Interviewer: The target is a response regulator receiver domain-containing protein from Bauldia litoralis: MKRTAGGPLSGLSVLIVEDEFLIAVEAQRIIEEAGAASAWPVNSVDAARKHLANQSVDVVILDMRLGDGDSGGLMAELLACGTPFVIASGLAMTHSHAAVVVMKPYRDIDLVDAILATMASSRNS

The starting nanobody, numbered sequentially, is: QVQLQESGGGLVQAGGSLRLSCAASGRTDSLEGMGWFRQAPGKEREFVAAVNLEYGGTYNADSVKGRFTISRDNAKNTVSLQMNSLKPEDTAVYYCAASLRFNLRASRYDYWGQGTQVTVSS

Predicted structure:
Amino acid sequence: MKRTAGGPLSGLSVLIVEDEFLIAVEAQRIIEEAGAASAWPVNSVDAARKHLANQSVDVVILDMRLGDGDSGGLMAELLACGTPFVIASGLAMTHSHAAVVVMKPYRDIDLVDAILATMASSRNS
Amino acid sequence: QVQLQESGGGLVQAGGSLRLSCAASGRTDSLEGMGWFRQAPGKEREFVAAVNLEYGGTYNADSVKGRFTISRDNAKNTVSLQMNSLKPEDTAVYYCAASLRFNLRASRYDYWGQGTQVTVSS
Repeated sequence: MKRTAGGPLSGLSVLIVEDEFLIAVEAQRIIEEAGAASAWPVNSVDAARKHLANQSVDVVILDMRLGDGDSGGLMAELLACGTPFVIASGLAMTHSHAAVVVMKPYRDIDLVDAILATMASSRNS
Repeated sequence: QVQLQESGGGLVQAGGSLRLSCAASGRTDSLEGMGWFRQAPGKEREFVAAVNLEYGGTYNADSVKGRFTISRDNAKNTVSLQMNSLKPEDTAVYYCAASLRFNLRASRYDYWGQGTQVTVSS
């Protein structure tokens, strides 16, 4: 089992909002192998809200095609609170406002780079 | 220290149903996840289903989605897998597993049962 305390995501707590098992498990693997302190998968917006209400989260990976259909509402809440996030999308689209997007299916480096990009914007404020 | 005991495996005809149960005992109040994995001869152990014990959300492998349902009781000590519309390719040893941190990867599960055989015949 490889874990590095000094990996690029070292110390970060990451919430993965994704209802597809293969995508959720791969995202969890990538983030943990990159050194994150936690990578917590949830399968719905409601579960994401409960987690955010009870736990500190440094960054959220948000799938826009969740089964309960309220990803847009959660995105608005994250923006309002200033919580960094990455949009995971299966469609080749540009979200209109500075959102960091990673295209599914993504490579390990694509997800890690997207997380670092959204965190860098946060650190500069 | 958590101990897990599976039950409910057996031989069933294709199209049939089985219900597996997993009883957890010991220091179960710290568990965040419980789930089922399976291993067929010559294959790697594969994820079947898991439930988040904090929030109740579930994940199912695509190969069993719509056919298998994971559930828990209110005390978080027992997890069941209802397996419907069984196919010969579902034949495997089924393992209950539990994790301190909710995780979908087999390598991250801290406690494992002994396994129970499920055999689906044509």

Every structure and effect on binding here comes from computation, not experiment.

Briefly, what does Y55Q do to binding?

Designer: It is predicted to impair it. The binder's Tyr55, in CDR2, rests against the target's Trp40, Lys50 and His51. Glutamine only grazes Trp40 and Ala47, and that lost packing may be the cost. The starting design remains the reference.

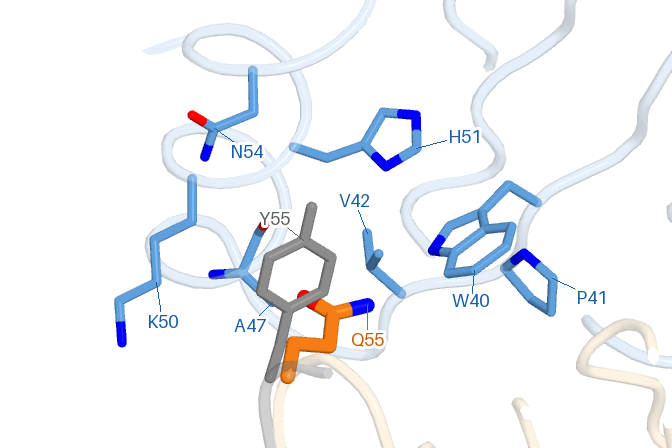
Y55Q near the target's Trp40, Lys50 and His51, with the old side chain gray, the new one orange and target residues blue. In every panel, a dashed line is a polar contact in that particular model; the text counts only contacts that most of the models share.

Interviewer: Would Y59R make a stronger or weaker candidate?

Designer: Far weaker, the prediction suggests. Tyr59 in CDR2 hydrogen-bonds to the target's backbone at Glu18 and Val42 while lying against Asp19, Phe21, Ala24, Pro41 and Asn43. With arginine, no reliable complex emerges. A flexible, charged chain probably cannot replace a flat ring with a well-placed hydroxyl.

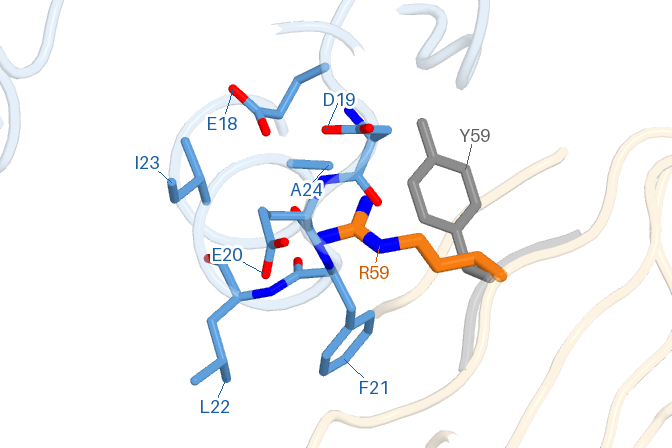
Y59R laid onto the earlier design's pose, beside target residues Glu18 to Ala24.

Interviewer: With L104T, does the binder hold on any differently?

Designer: Yes, its predicted hold is much weaker. Leu104 in CDR3 nestles among the target's Phe21, Ala24, Val25 and Pro41, and its backbone hydrogen-bonds to Gln28. The threonine variant cannot be placed with confidence; its shorter, more polar side chain probably underfills that greasy patch.

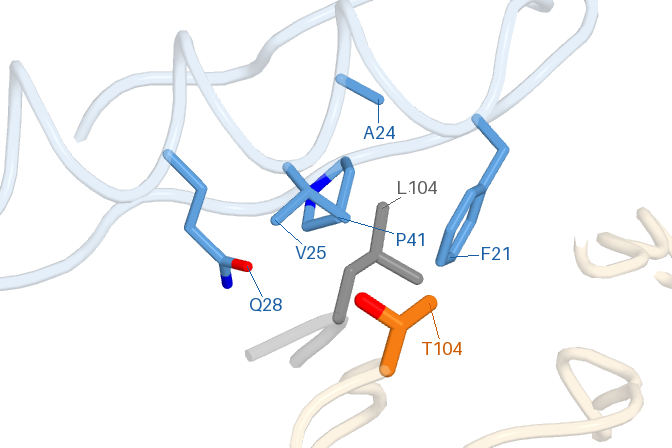
L104T with the target's Phe21, Ala24, Val25, Gln28 and Pro41.

Interviewer: Tell me what E54V does to affinity.

Designer: It raises predicted affinity greatly. Position 54 in CDR2 touches the target's Trp40 before and after, but valine plausibly suits the aromatic face better than charged glutamate. The binder's Tyr55 also gains a hydrogen bond to the target's His51. This variant becomes the reference.

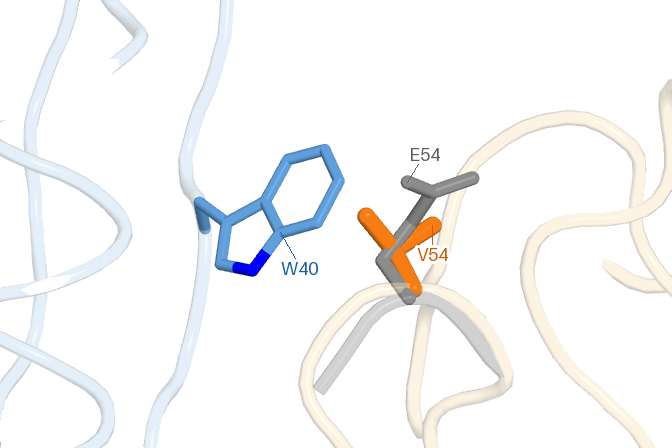
E54V beside the target's Trp40.

Interviewer: True or false: R108L boosts affinity.

Designer: False; computed affinity drops sharply. Arg108 in CDR3 forms a salt bridge with Glu32 on a target helix. Leucine offers that acid no charge to pair with, which may be why the model finds no convincing arrangement.

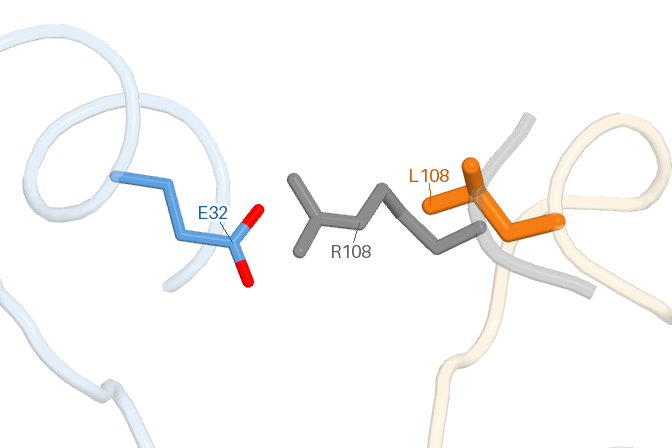
R108L near the target's Glu32.

Interviewer: Does L104P retain, exceed or fall short of the reference's binding?

Designer: It falls far short in the prediction, and its placement is uncertain. Proline lacks leucine's reach into the target's hydrophobic patch. It also constrains the loop and has no backbone NH, so it could disturb the hydrogen bond to the target's Gln28.

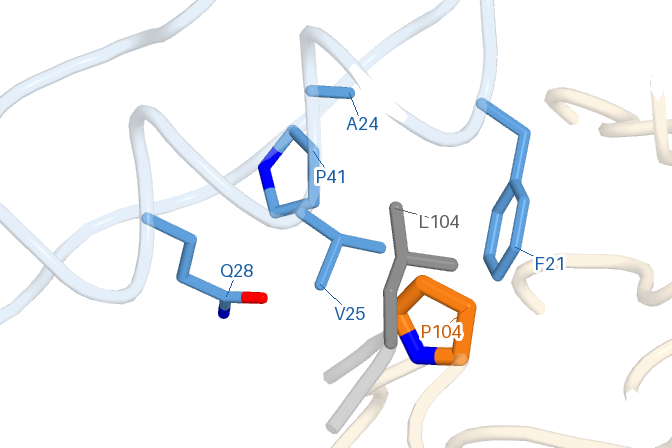
L104P with the target's Phe21, Ala24, Val25, Gln28 and Pro41.

Interviewer: In brief, what about E32D in the binder?

Designer: Essentially no predicted effect. This CDR1 residue contacts the target's Trp40 at either length. Elsewhere, the binder's Lys65 gains a salt bridge to the target's Glu20, but its Asp62 nears that same acid, and its Phe102 loses a backbone hydrogen bond to the target's Gln28. These changes may cancel. The reference keeps glutamate.

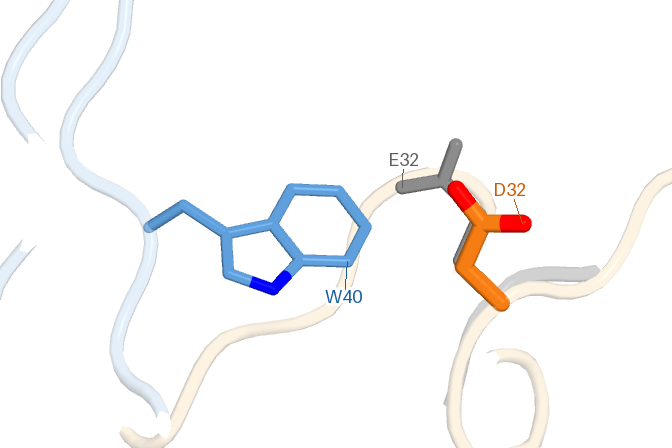
The binder's E32D beside the target's Trp40.

Interviewer: Is L104T a stronger or weaker candidate now that Val54 is present?

Designer: Much weaker, it seems, again with no trustworthy modelled complex. Val54 apparently cannot compensate for losing leucine's fit against the target's Phe21, Ala24, Val25 and Pro41.

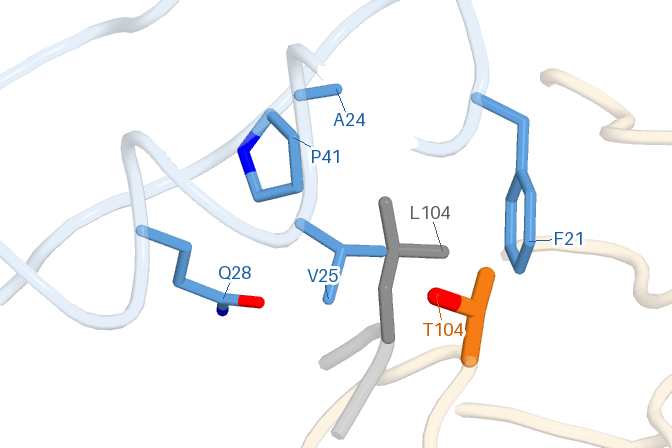
L104T in the Val54 design, with the target's Phe21, Ala24, Val25, Gln28 and Pro41.

Interviewer: If we swap in Y55D, does the hold change?

Designer: Yes, it is expected to hold better. Aspartate gives up tyrosine's packing and its hydrogen bond to the target's His51, and only brushes Trp40, Val42 and Ala47. The binder's Lys65 pairs with the target's Glu20, though its Asp62 comes close to that acid too. The contacts don't clearly explain the gain, and lost packing alone now seems an incomplete account of Y55Q, which had Glu54 beside it. The reference becomes E54V/Y55D.

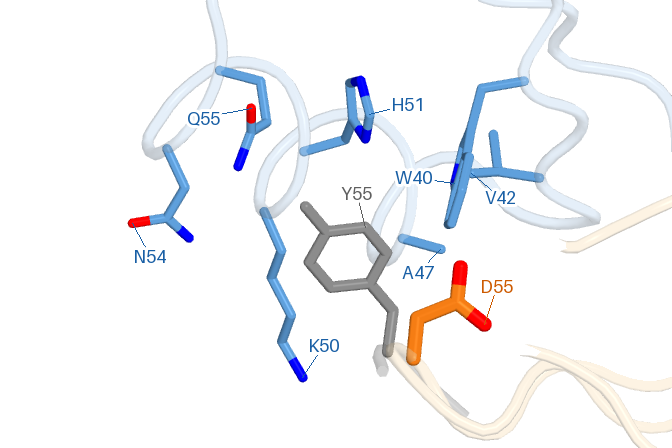
Y55D near the target's Trp40, Val42, Ala47, Lys50 and His51.

Interviewer: What does N52W do to affinity?

Designer: It lowers predicted affinity steeply. Asn52 in CDR2 just skims the target's Trp40 and Pro41, whereas tryptophan presses against its Trp40, His51 and Gln55. Despite some gains elsewhere, the binder's Val54 leaves Trp40, Thr58 loses its backbone hydrogen bond to the target's Asn43, and Tyr59 leaves the target's Asp19. The bulk seems to displace useful neighbors.

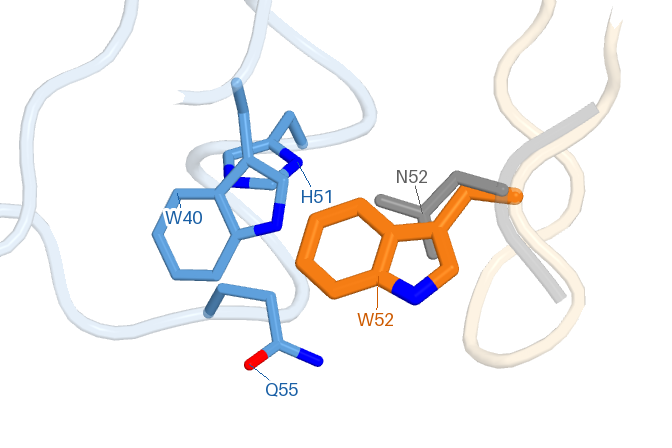
N52W with the old binder laid onto the new pose, near the target's Trp40, His51 and Gln55.

Interviewer: True or false: T58L increases affinity.

Designer: False; modelled affinity falls a long way. Position 58 in CDR2 keeps its backbone hydrogen bond to the target's Asn43. However, the binder's Tyr59 loses the target's Asp19 and Phe21, and the Lys65 salt bridge disappears. New contacts from the binder's Asp55 to Trp40 and Tyr59 to Val42 apparently don't compensate. Threonine may help position the neighboring tyrosine.

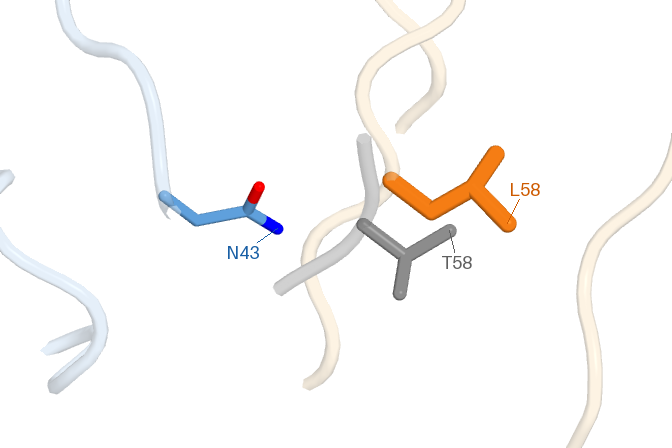
T58L beside the target's Asn43.

Interviewer: How does D55F measure up to the reference?

Designer: Its predicted binding falls far short. Phenylalanine replaces aspartate's light touch with packing against the target's Trp40, His51, Asn54 and Gln55, while the binder's Lys65 loses its salt bridge to Glu20. More local contact need not help: with Val54 present, aspartate outperforms both aromatic residues, perhaps because it lets the loop settle better.

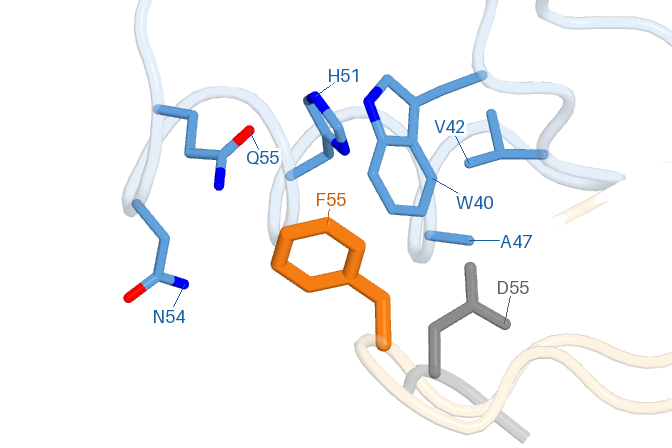
D55F near the target's Trp40, His51, Asn54 and Gln55.

Interviewer: Briefly, N52M and binding?

Designer: It is predicted to impair binding badly. Methionine reaches the target's Trp40, Val42 and His51, beyond asparagine's glancing contact. As with tryptophan, the binder's Val54 loses Trp40 and its Tyr59 loses Asp19. Even a flexible side chain may be too large here.

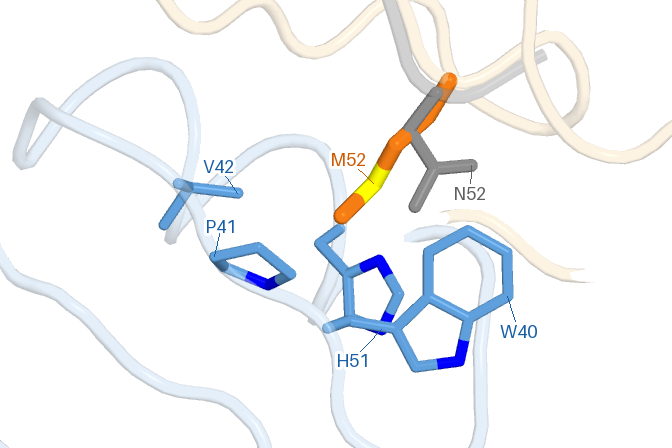
N52M with the old binder laid onto the new pose, near the target's Trp40, Pro41, Val42 and His51.

Interviewer: Would N52R be stronger or weaker?

Designer: Much weaker, by the prediction. Arginine lies against the target's Trp40 and Val42 and hydrogen-bonds to His51, yet the same Val54 and Tyr59 contacts vanish. Aromatic, aliphatic and charged replacements share this pattern, which points to size as the problem. Asn52 stays.

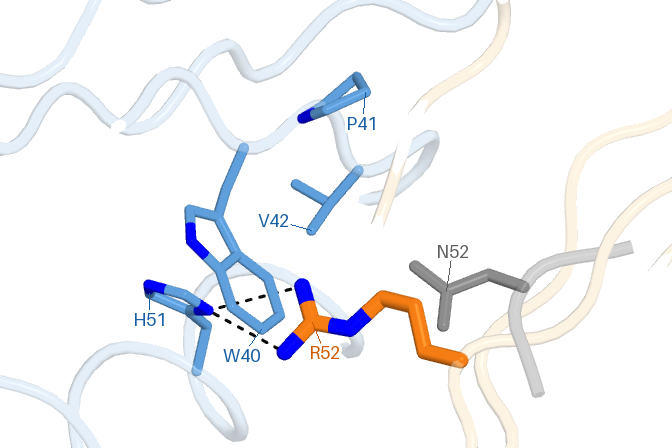
N52R near the target's Trp40, Pro41, Val42 and His51.

Interviewer: With Asp55 in place, does the binder's E32D change its hold?

Designer: Yes, the modelled hold improves. Aspartate keeps glutamate's contact with the target's Trp40, and the binder's Arg101 gains a hydrogen bond to the backbone of the target's Ala37. This time Phe102 keeps its bond to Gln28. The swap was neutral alongside Tyr55, so its value seems to depend on context. It joins the reference.

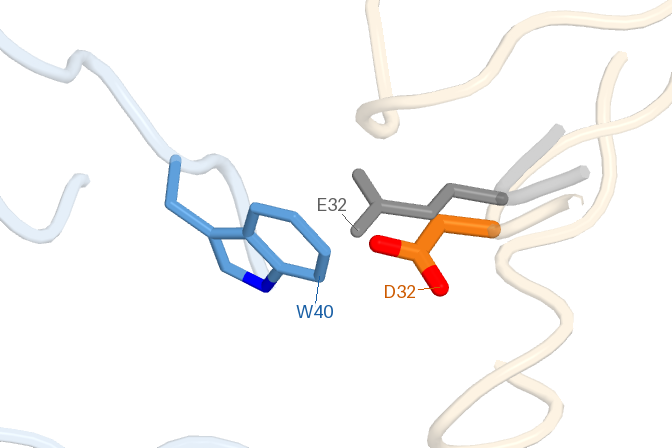
The binder's E32D in the Asp55 design, beside the target's Trp40.

Interviewer: Which design is best overall?

Designer: E32D/E54V/Y55D, which has a confidently modelled interface and is predicted to bind far better than the start. Its sequence is: QVQLQESGGGLVQAGGSLRLSCAASGRTDSLDGMGWFRQAPGKEREFVAAVNLVDGGTYNADSVKGRFTISRDNAKNTVSLQMNSLKPEDTAVYYCAASLRFNLRASRYDYWGQGTQVTVSS

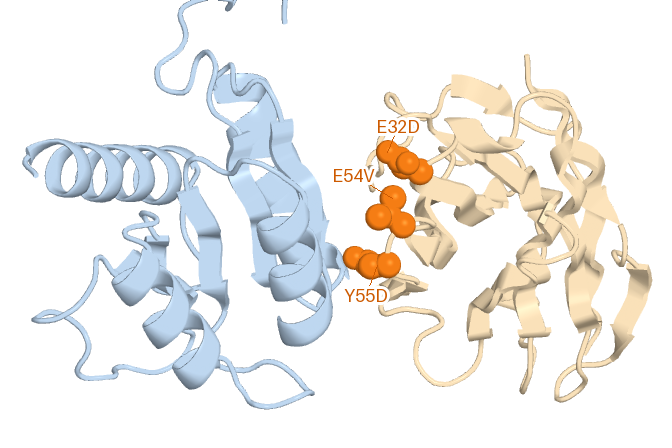
The final complex, with the target pale blue, the binder pale orange and side chains that differ from the start as orange spheres.

Interviewer: What does this target want from a binder?

Designer: The predictions favor keeping the binder's Tyr59, for its ring packing and hydrogen bonds to the target's backbone, and Leu104, to fill the patch formed by Phe21, Ala24, Val25 and Pro41. They favor positive charge opposite the target's Glu32 and Glu33: Arg108 pairs with the former, and Arg105, never varied here, pairs with both.

Around the target's Trp40, they favor compact binder side chains: hydrophobic valine at 54, asparagine at 52, aspartate at 55 and, in that setting, aspartate at 32. Threonine is preferred to leucine at 58. They argue against arginine at 59, threonine or proline at 104, removing the charge at 108, and adding bulk at 52 or 55, where new contacts come at the expense of existing ones.